# Engineering an antibody Fv against toluene monooxygenase

The target was toluene monooxygenase from Actinomycetota.

Target sequence (residues carry no prefix): MALMPVQGQVLGDFVINLVPIDSEDSMDVVAEKIAYHSVNRRVAKQDKPLRVRHHGHVLPRDATAESAGVGALDYLEAFYSDGAP

Starting Fv (heavy chain H: and light chain L:, each numbered sequentially): VH: QVQLVESGGGVVRPGRSLRLSCAASGFTSSIYRDNWVRQAPGKGLEWVAYINYEGTNKYYRDSVKGRFTISRDDSKNTLYLQMNSLRTEDTAVYYCARITVTLLSLLTLAQDMDVWGLGTTVTVSS VL: DIVMTQSPLSLSVTPGEPASISCRSSQSLLESNGKSLLDWYLQKPGHSPQLLIYLVSNRASGVPDRFSGSGSGTEYTLKISRVEAEDVGVYYCMQLLQPPLTFGQGTKLEIK

Predicted complex (target, then binder):
């Protein structure tokens, strides 16, 4: 229910961006918010789903930031997945 | 007080290996990304290698690709550079440099090489 | 690769006089939020490099206000309004937009 900033980076991009997300956003929505700053700019768009890594673990796509325990200013890495972990 | 300290430099013949270490201390829970930067005698700065925060992405300058490997052991707060098949042109002072991501405002992050070690010297000669 | 070109490569300045160093990139350093990812570093004689200016124009902690940076796109400038003896060293620009991270050739500043 609350807006919070996270430190978002797309794998393959050198730049980390400050990305505002909602605590109730799904990881799919979070990944798209992170991708906005990188994909079709410094990273090519791919026909694969984007996943989110937090503290070294890939989060379920339908998990919310709140349910996954994502805190303000946490680092989140978005990456294109071909079904591998 | 944050600090980076390199070690493992030395004098070796071409074709040999060395492993450089960079011990980090005084850093707290900041996002960081680590680099090796070298400087040949009397020359400018040259970036060598990079490892990202998650350890999932590594980059190398072309002239060292396939010979050098960057790695990090977070349990020991230590960055490494494994240097194989050393050449005379690899002779340099090697610095570790950390990009510490800092929040400047609600809209802006700083991502700059703001912490450097003192350097360790590698000499490759026949 | 993004090539960073500095000029001049050497500069000899009378104390109290201004100095200006140029840095050109082979492509734009702008990222999606309108920031240019260009830093300036100073390496004083016998020391490790240190961050001087970040994001084109922001002074690092402890850097005197006689240092200023400007520029956009592919052209950037570091200025010292009144050079002092402690400013001696080699100045490098560097881009952080993408690997390989690249430095300019360096500009050696000396006191005349």

All structures and binding outcomes described here were predicted by computation, and none was measured.

## The CDR-H3 and CDR-H1 loops

Trial 1 made the edit H:L107W in CDR-H3, where the leucine only grazed target Leu18. Predicted affinity increased, and the variant became the parent sequence, the basis for further edits. H:Trp107 rested against Pro5, suggesting that the larger ring reached surface that leucine could not.

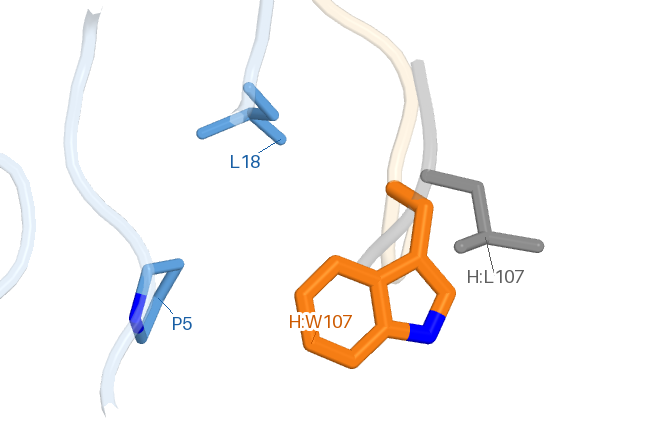
H:L107W near Pro5 and Leu18, with the old side chain in gray, the new one in orange and target residues in blue. The close-ups each come from a single predicted structure, whose polar contacts are dashed; a bond that most other predictions lack is treated as absent in the text.

Trial 2 combined H:R33S/L:S32K. H:Arg33 had hydrogen-bonded to the Phe14 backbone and packed against Ile16, while L:Ser32 had bonded to His37 and touched Arg41. The variant was predicted to bind worse and was discarded. H:Ser33 made no lasting contact and L:Lys32 kept only Arg41, although H:Asn57 gained a bond to the Asp13 backbone. Losses at either edited position could have been responsible.

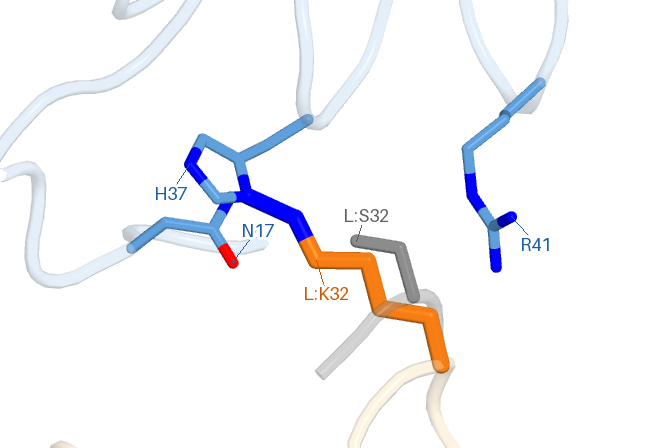
L:S32K with target Asn17, His37 and Arg41.

Trial 3 changed the same arginine, beside Phe14 and Ile16, with H:R33Q. Predicted affinity was much higher, and the edit was carried forward. H:Gln33 preserved the arginine's contacts and added a hydrogen bond to Gln9. H:Asn52 also bonded to Gln9, while H:Tyr59 lost its bond to the Gly12 backbone. The compact amide probably fitted this site more easily than the bulky guanidinium group.

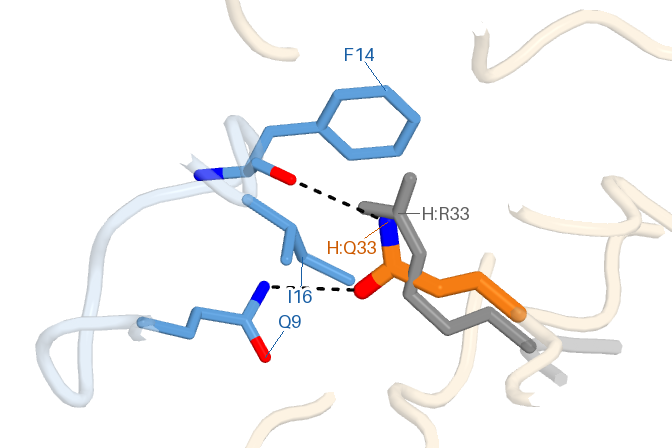
H:R33Q with target Gln9, Phe14 and Ile16.

## Around the Phe14 loop

Trial 4 introduced H:Y50R/H:N52T into CDR-H2. The tyrosine had lain against Phe14, and the asparagine had hydrogen-bonded to Gln9 and Glu77. The predicted effect was strongly negative, so the parent sequence stood. H:Arg50 touched Phe14 and bonded to its backbone, but H:Gln33 lost its own bond there, and H:Ile99 and L:Leu96 lost their Phe14 packing. H:Thr52 scarcely reached the asparagine's partners. New contacts from H:Trp47 and H:Tyr59 apparently did not compensate, and neither edit could be singled out.

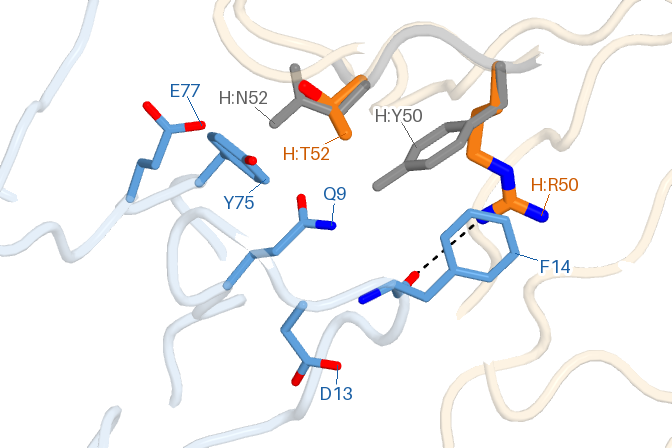
H:Y50R/H:N52T with target Gln9, Asp13, Phe14, Tyr75 and Glu77.

Trial 5 tested H:Q111H in CDR-H3. The glutamine had packed against Val15 and Ile16 and hydrogen-bonded to the Ile16 backbone. Predicted affinity decreased, and the edit was dropped. H:His111 touched only Phe14, probably because its shorter, stiffer side chain could not place a polar atom where the amide had been.

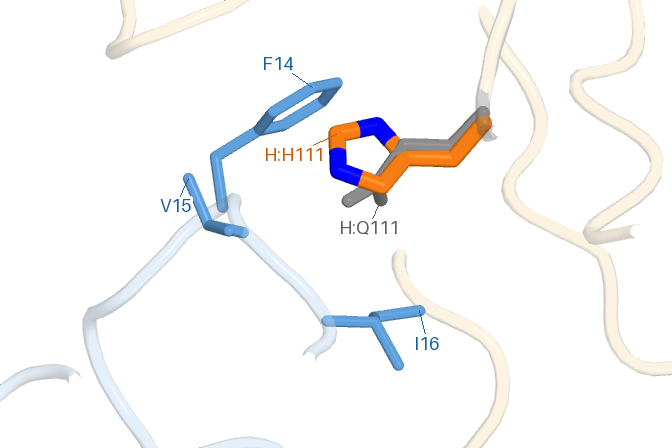
H:Q111H with target Phe14, Val15 and Ile16.

Trial 6 paired H:Q33M/H:E54D. H:Gln33 had engaged Gln9, Phe14 and Ile16, while H:Glu54 had lain against Arg53, Tyr75 and Glu77 and bonded to the Gly56 backbone. This variant was expected to be a weaker binder and was set aside. H:Met33 merely packed against Phe14, H:Asp54 had no stable partner, and H:Asn52 lost its bonds to Gln9 and Glu77. Despite gains at Gly12 and the Ile16 backbone, removing the amide, shortening the acid or both seemed to loosen the polar network.

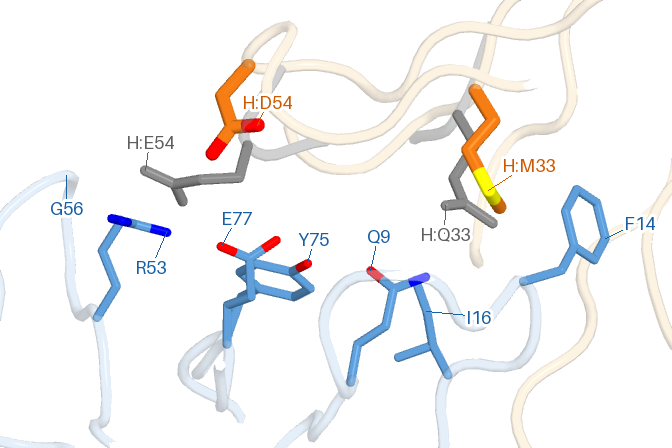
H:Q33M/H:E54D with target Gln9, Phe14, Ile16, Arg53, Gly56, Tyr75 and Glu77.

Trial 7 applied H:Q33K to the glutamine that bridged Gln9 and the Phe14 backbone. Predicted affinity was about the same, and glutamine stayed. H:Lys33 kept the backbone bond and packed against Phe14 and Ile16, while H:Tyr50 replaced H:Asn52 as a partner of Gln9. Because lysine was tolerated, arginine's drawback was more likely its shape than its charge.

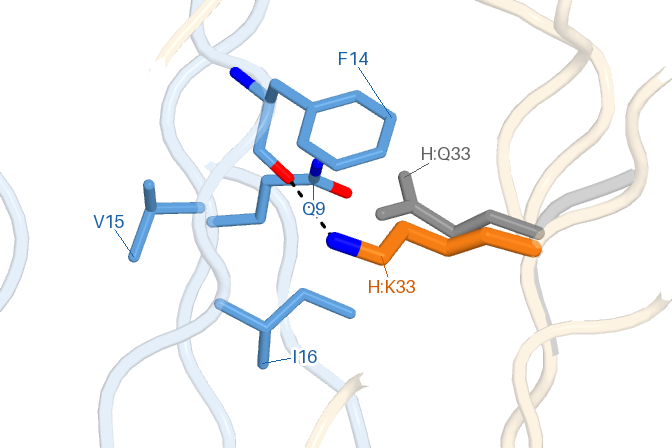
H:Q33K with target Gln9, Phe14, Val15 and Ile16.

## The heavy chain near Tyr75, Ile16 and Leu18

Trial 8 joined H:I31V/H:W107K. H:Ile31 had packed against Gln7 and Tyr75, and in the model of this parent sequence H:Trp107 only brushed Leu18. The variant was predicted to bind better, and both edits were adopted. The new residues made the same contacts as the old, while L:Asn33 gained a hydrogen bond to His37. The local contacts did not explain the gain or show which edit produced it.

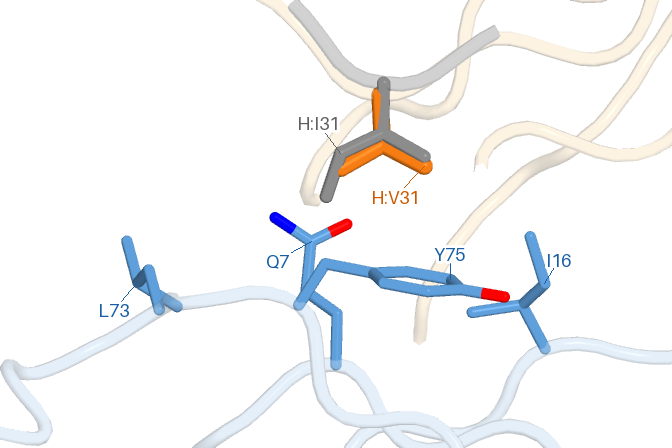
H:I31V with target Gln7, Ile16, Leu73 and Tyr75.

Trial 9 repeated H:Q111H on the new parent sequence, where the glutamine bonded to the backbone at Phe14 and Ile16. Predicted affinity decreased sharply, and the edit was again rejected. Histidine touched those residues without hydrogen-bonding to them. The penalty may have grown because the glutamine now engaged more of the backbone.

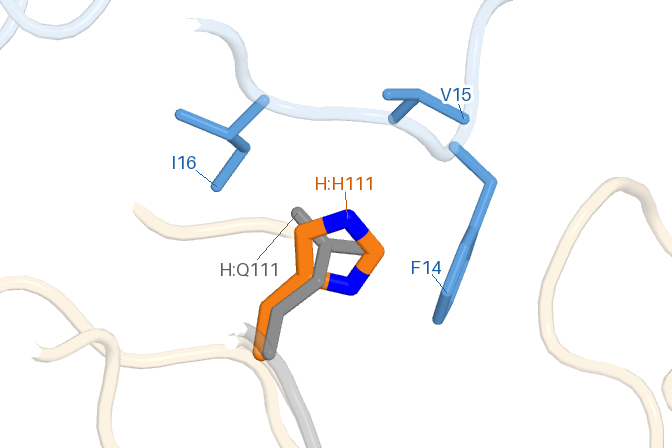
H:Q111H beside target Phe14, Val15 and Ile16.

Trial 10 made the edit H:L106E at a CDR-H3 leucine that lightly touched Leu18. The predicted effect was neutral, and the parent sequence was retained. Glutamate made equally slight contact, suggesting a position exposed enough to accept a charge.

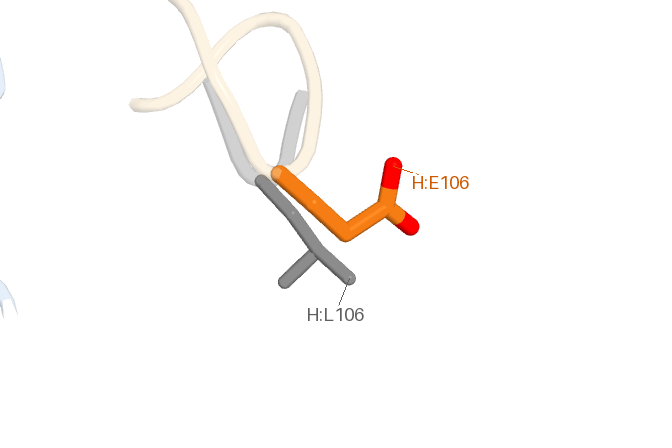
H:L106E, with no target residue near enough to be drawn.

## The flanks at His37 and Glu77

Trial 11 placed L:N33L in CDR-L1, where the asparagine had hydrogen-bonded to Asn17 and His37. The variant was predicted to bind about as well and was not adopted. L:Leu33 packed against the same residues, so nonpolar contact may have offset the missing bonds.

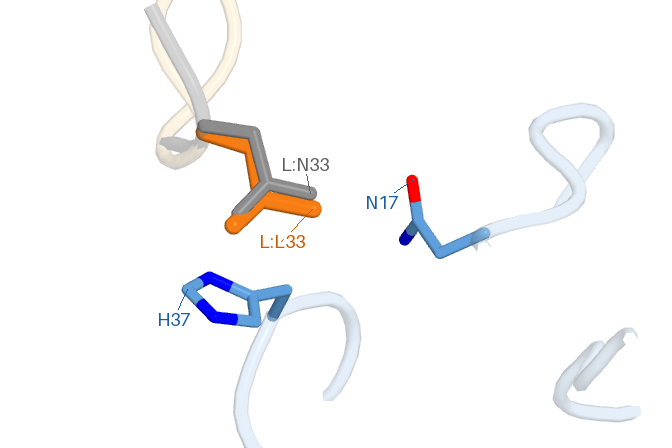
L:N33L with target Asn17 and His37.

Trial 12 combined H:I99P/L:E31D. H:Ile99 had pressed against Phe14, whereas L:Glu31 had only skimmed Asn17 and Arg42. Predicted affinity was far lower, and both edits were discarded. Neither new residue held a contact. Although some contacts formed elsewhere, H:Gln33 lost its bonds to Gln9 and Phe14, and H:Val31 left Gln7. Proline restricts the backbone and may have distorted CDR-H3, but its effect was not isolated.

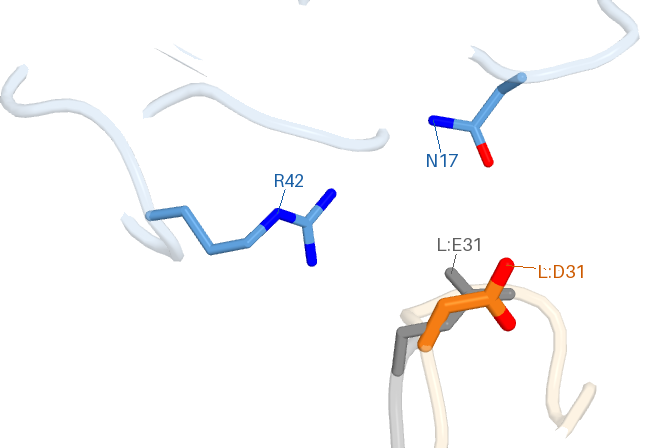
L:E31D with target Asn17 and Arg42.

Trial 13 tested H:T56W at a CDR-H2 threonine that hydrogen-bonded to Glu77. Predicted affinity hardly moved, and threonine remained. H:Trp56 lay against Arg53, while H:Glu54 lost its packing on Arg53 and Glu77 and sat near the like charge of Glu77. New bonds from H:Asn52 to Tyr75 and from H:Asn57 to the Gly12 backbone may have helped balance these costs.

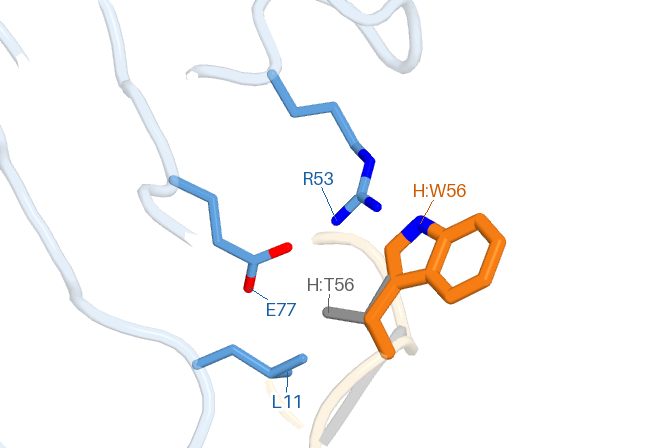
H:T56W with target Leu11, Arg53 and Glu77.

Trial 14 introduced L:S32Q, replacing the serine that bonded to His37 and touched Arg41. The variant was expected to be a comparable binder, so the parent sequence stood. L:Gln32 kept those contacts and added bonds to Arg42 and the His37 backbone. Such bonds may barely repay the cost of ordering a flexible side chain and stripping away its water.

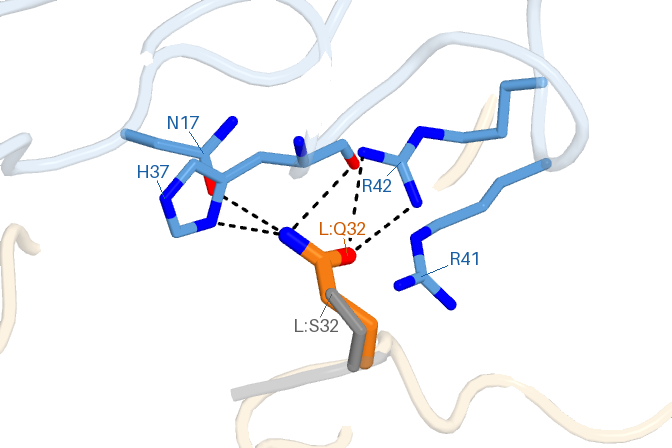
L:S32Q with target Asn17, His37, Arg41 and Arg42.

## Polar side chains of CDR-H3 and CDR-H2

Trial 15 made the edit H:S105E at a serine in marginal contact with Leu18. Predicted affinity was essentially unchanged, and the edit was not kept. H:Glu105 found no stable partner and probably faced solvent. Elsewhere, L:Ser32 bonded to Arg41 and L:Lys35 to the Ile16 backbone, without evident benefit.

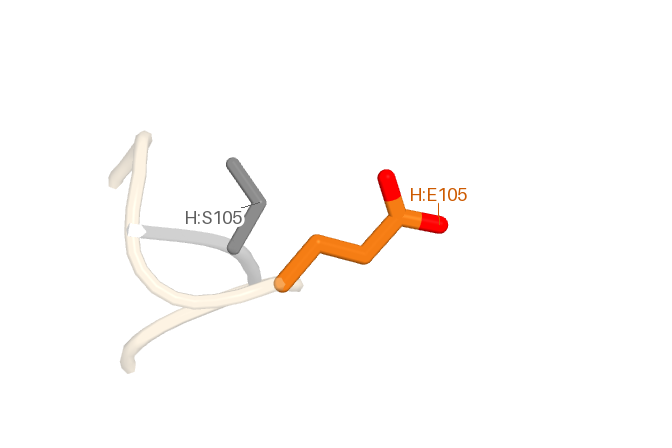
H:S105E, with no target residue close enough to be shown.

Trial 16 applied H:Q111I to the glutamine that bonded to the backbone of Phe14 and Ile16. The variant was predicted to bind much worse and was rejected. H:Ile111 hardly reached the loop, H:Gln33 lost its Phe14 bond, and hydrogen bonds around CDR-H2 were rearranged. An isoleucine side chain cannot hydrogen-bond, so it probably left the target's backbone groups unsatisfied.

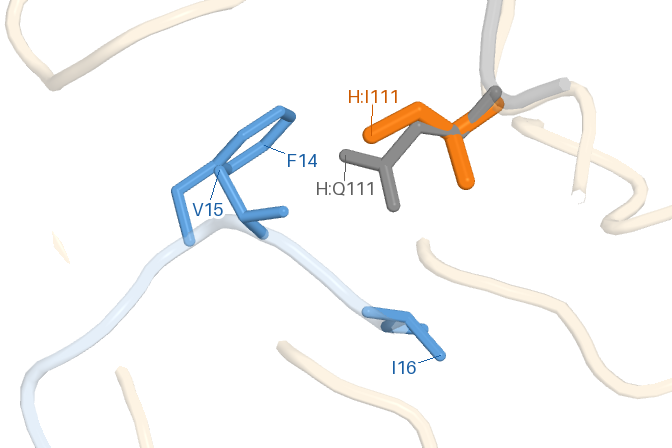
H:Q111I with target Phe14, Val15 and Ile16.

Trial 17 replaced the same backbone-binding glutamine through H:Q111L. The predicted effect was negative, though less so than with isoleucine, and glutamine was retained. H:Leu111 packed against Ile16 without bonding to the backbone, and L:Asn33 lost its bond to Asn17. Every replacement at H:Gln111 had removed its backbone hydrogen bonding, the likeliest common cause.

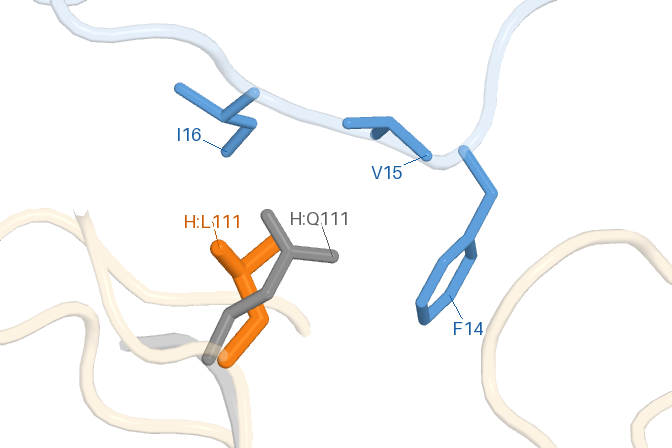
H:Q111L with target Phe14, Val15 and Ile16.

Trial 18 tested H:T56S at the threonine bonded to Glu77. Predicted affinity stayed about level, and the parent sequence was kept. H:Ser56 preserved the bond, although H:Glu54 lost its own to the Gly56 backbone. The threonine methyl group appeared to matter little.

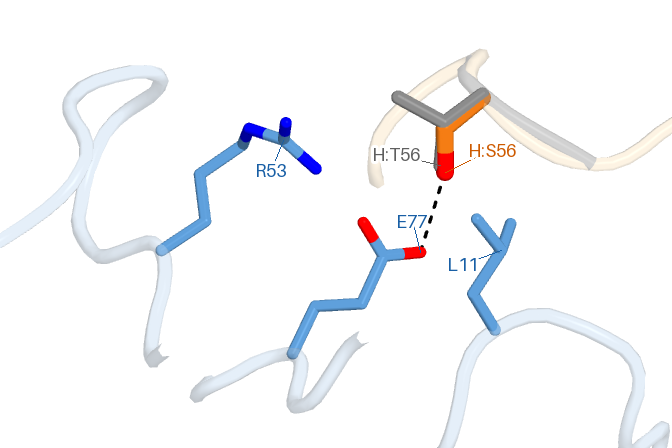
H:T56S with target Leu11, Arg53 and Glu77.

## The interface as a whole

The best design came from trial 8 and carried H:I31V/H:R33Q/H:L107K, with the light chain unchanged. It was expected to be a much stronger binder than the starting Fv, and its interface was modelled with confidence.

Final sequence: VH: QVQLVESGGGVVRPGRSLRLSCAASGFTSSVYQDNWVRQAPGKGLEWVAYINYEGTNKYYRDSVKGRFTISRDDSKNTLYLQMNSLRTEDTAVYYCARITVTLLSLKTLAQDMDVWGLGTTVTVSS VL: DIVMTQSPLSLSVTPGEPASISCRSSQSLLESNGKSLLDWYLQKPGHSPQLLIYLVSNRASGVPDRFSGSGSGTEYTLKISRVEAEDVGVYYCMQLLQPPLTFGQGTKLEIK

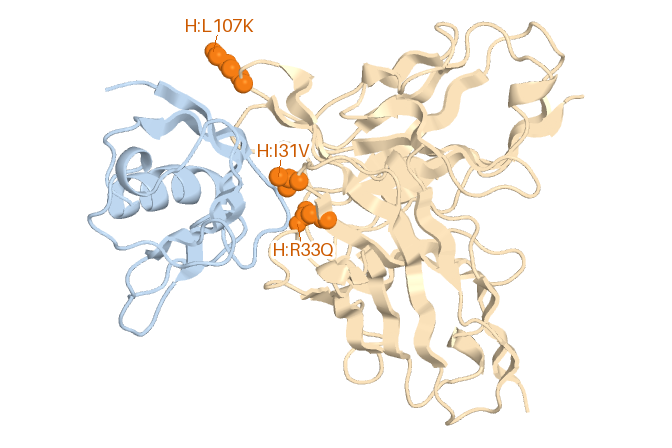
The final complex, with the target in pale blue, the binder in pale orange and side chains that differ from the start as orange spheres.

The predictions favored a binder that hydrogen-bonded to the target backbone at Phe14 and Ile16 while enclosing the Phe14 side chain. H:Gln111 was preferred to every replacement tried, and heavy position 33 was best served by glutamine or lysine. Aromatic and aliphatic residues (H:Tyr50, H:Ile99, L:Leu96, L:Pro99 and L:Leu101) surrounded Phe14, and H:Leu109, never edited, covered Gln7 and Ile16 through Leu18. The amide of H:Asn52 and the long acidic side chain of H:Glu54 also appeared worth preserving, although each was changed only alongside another edit.

Heavy positions 56, 105 and 106 and light positions 32 and 33 accepted single edits without predicted gain, even when contacts were added. The predictions argued against arginine at heavy position 33, histidine or aliphatic residues at heavy position 111, and combinations that disturbed the hydrogen bonds and packing around Phe14.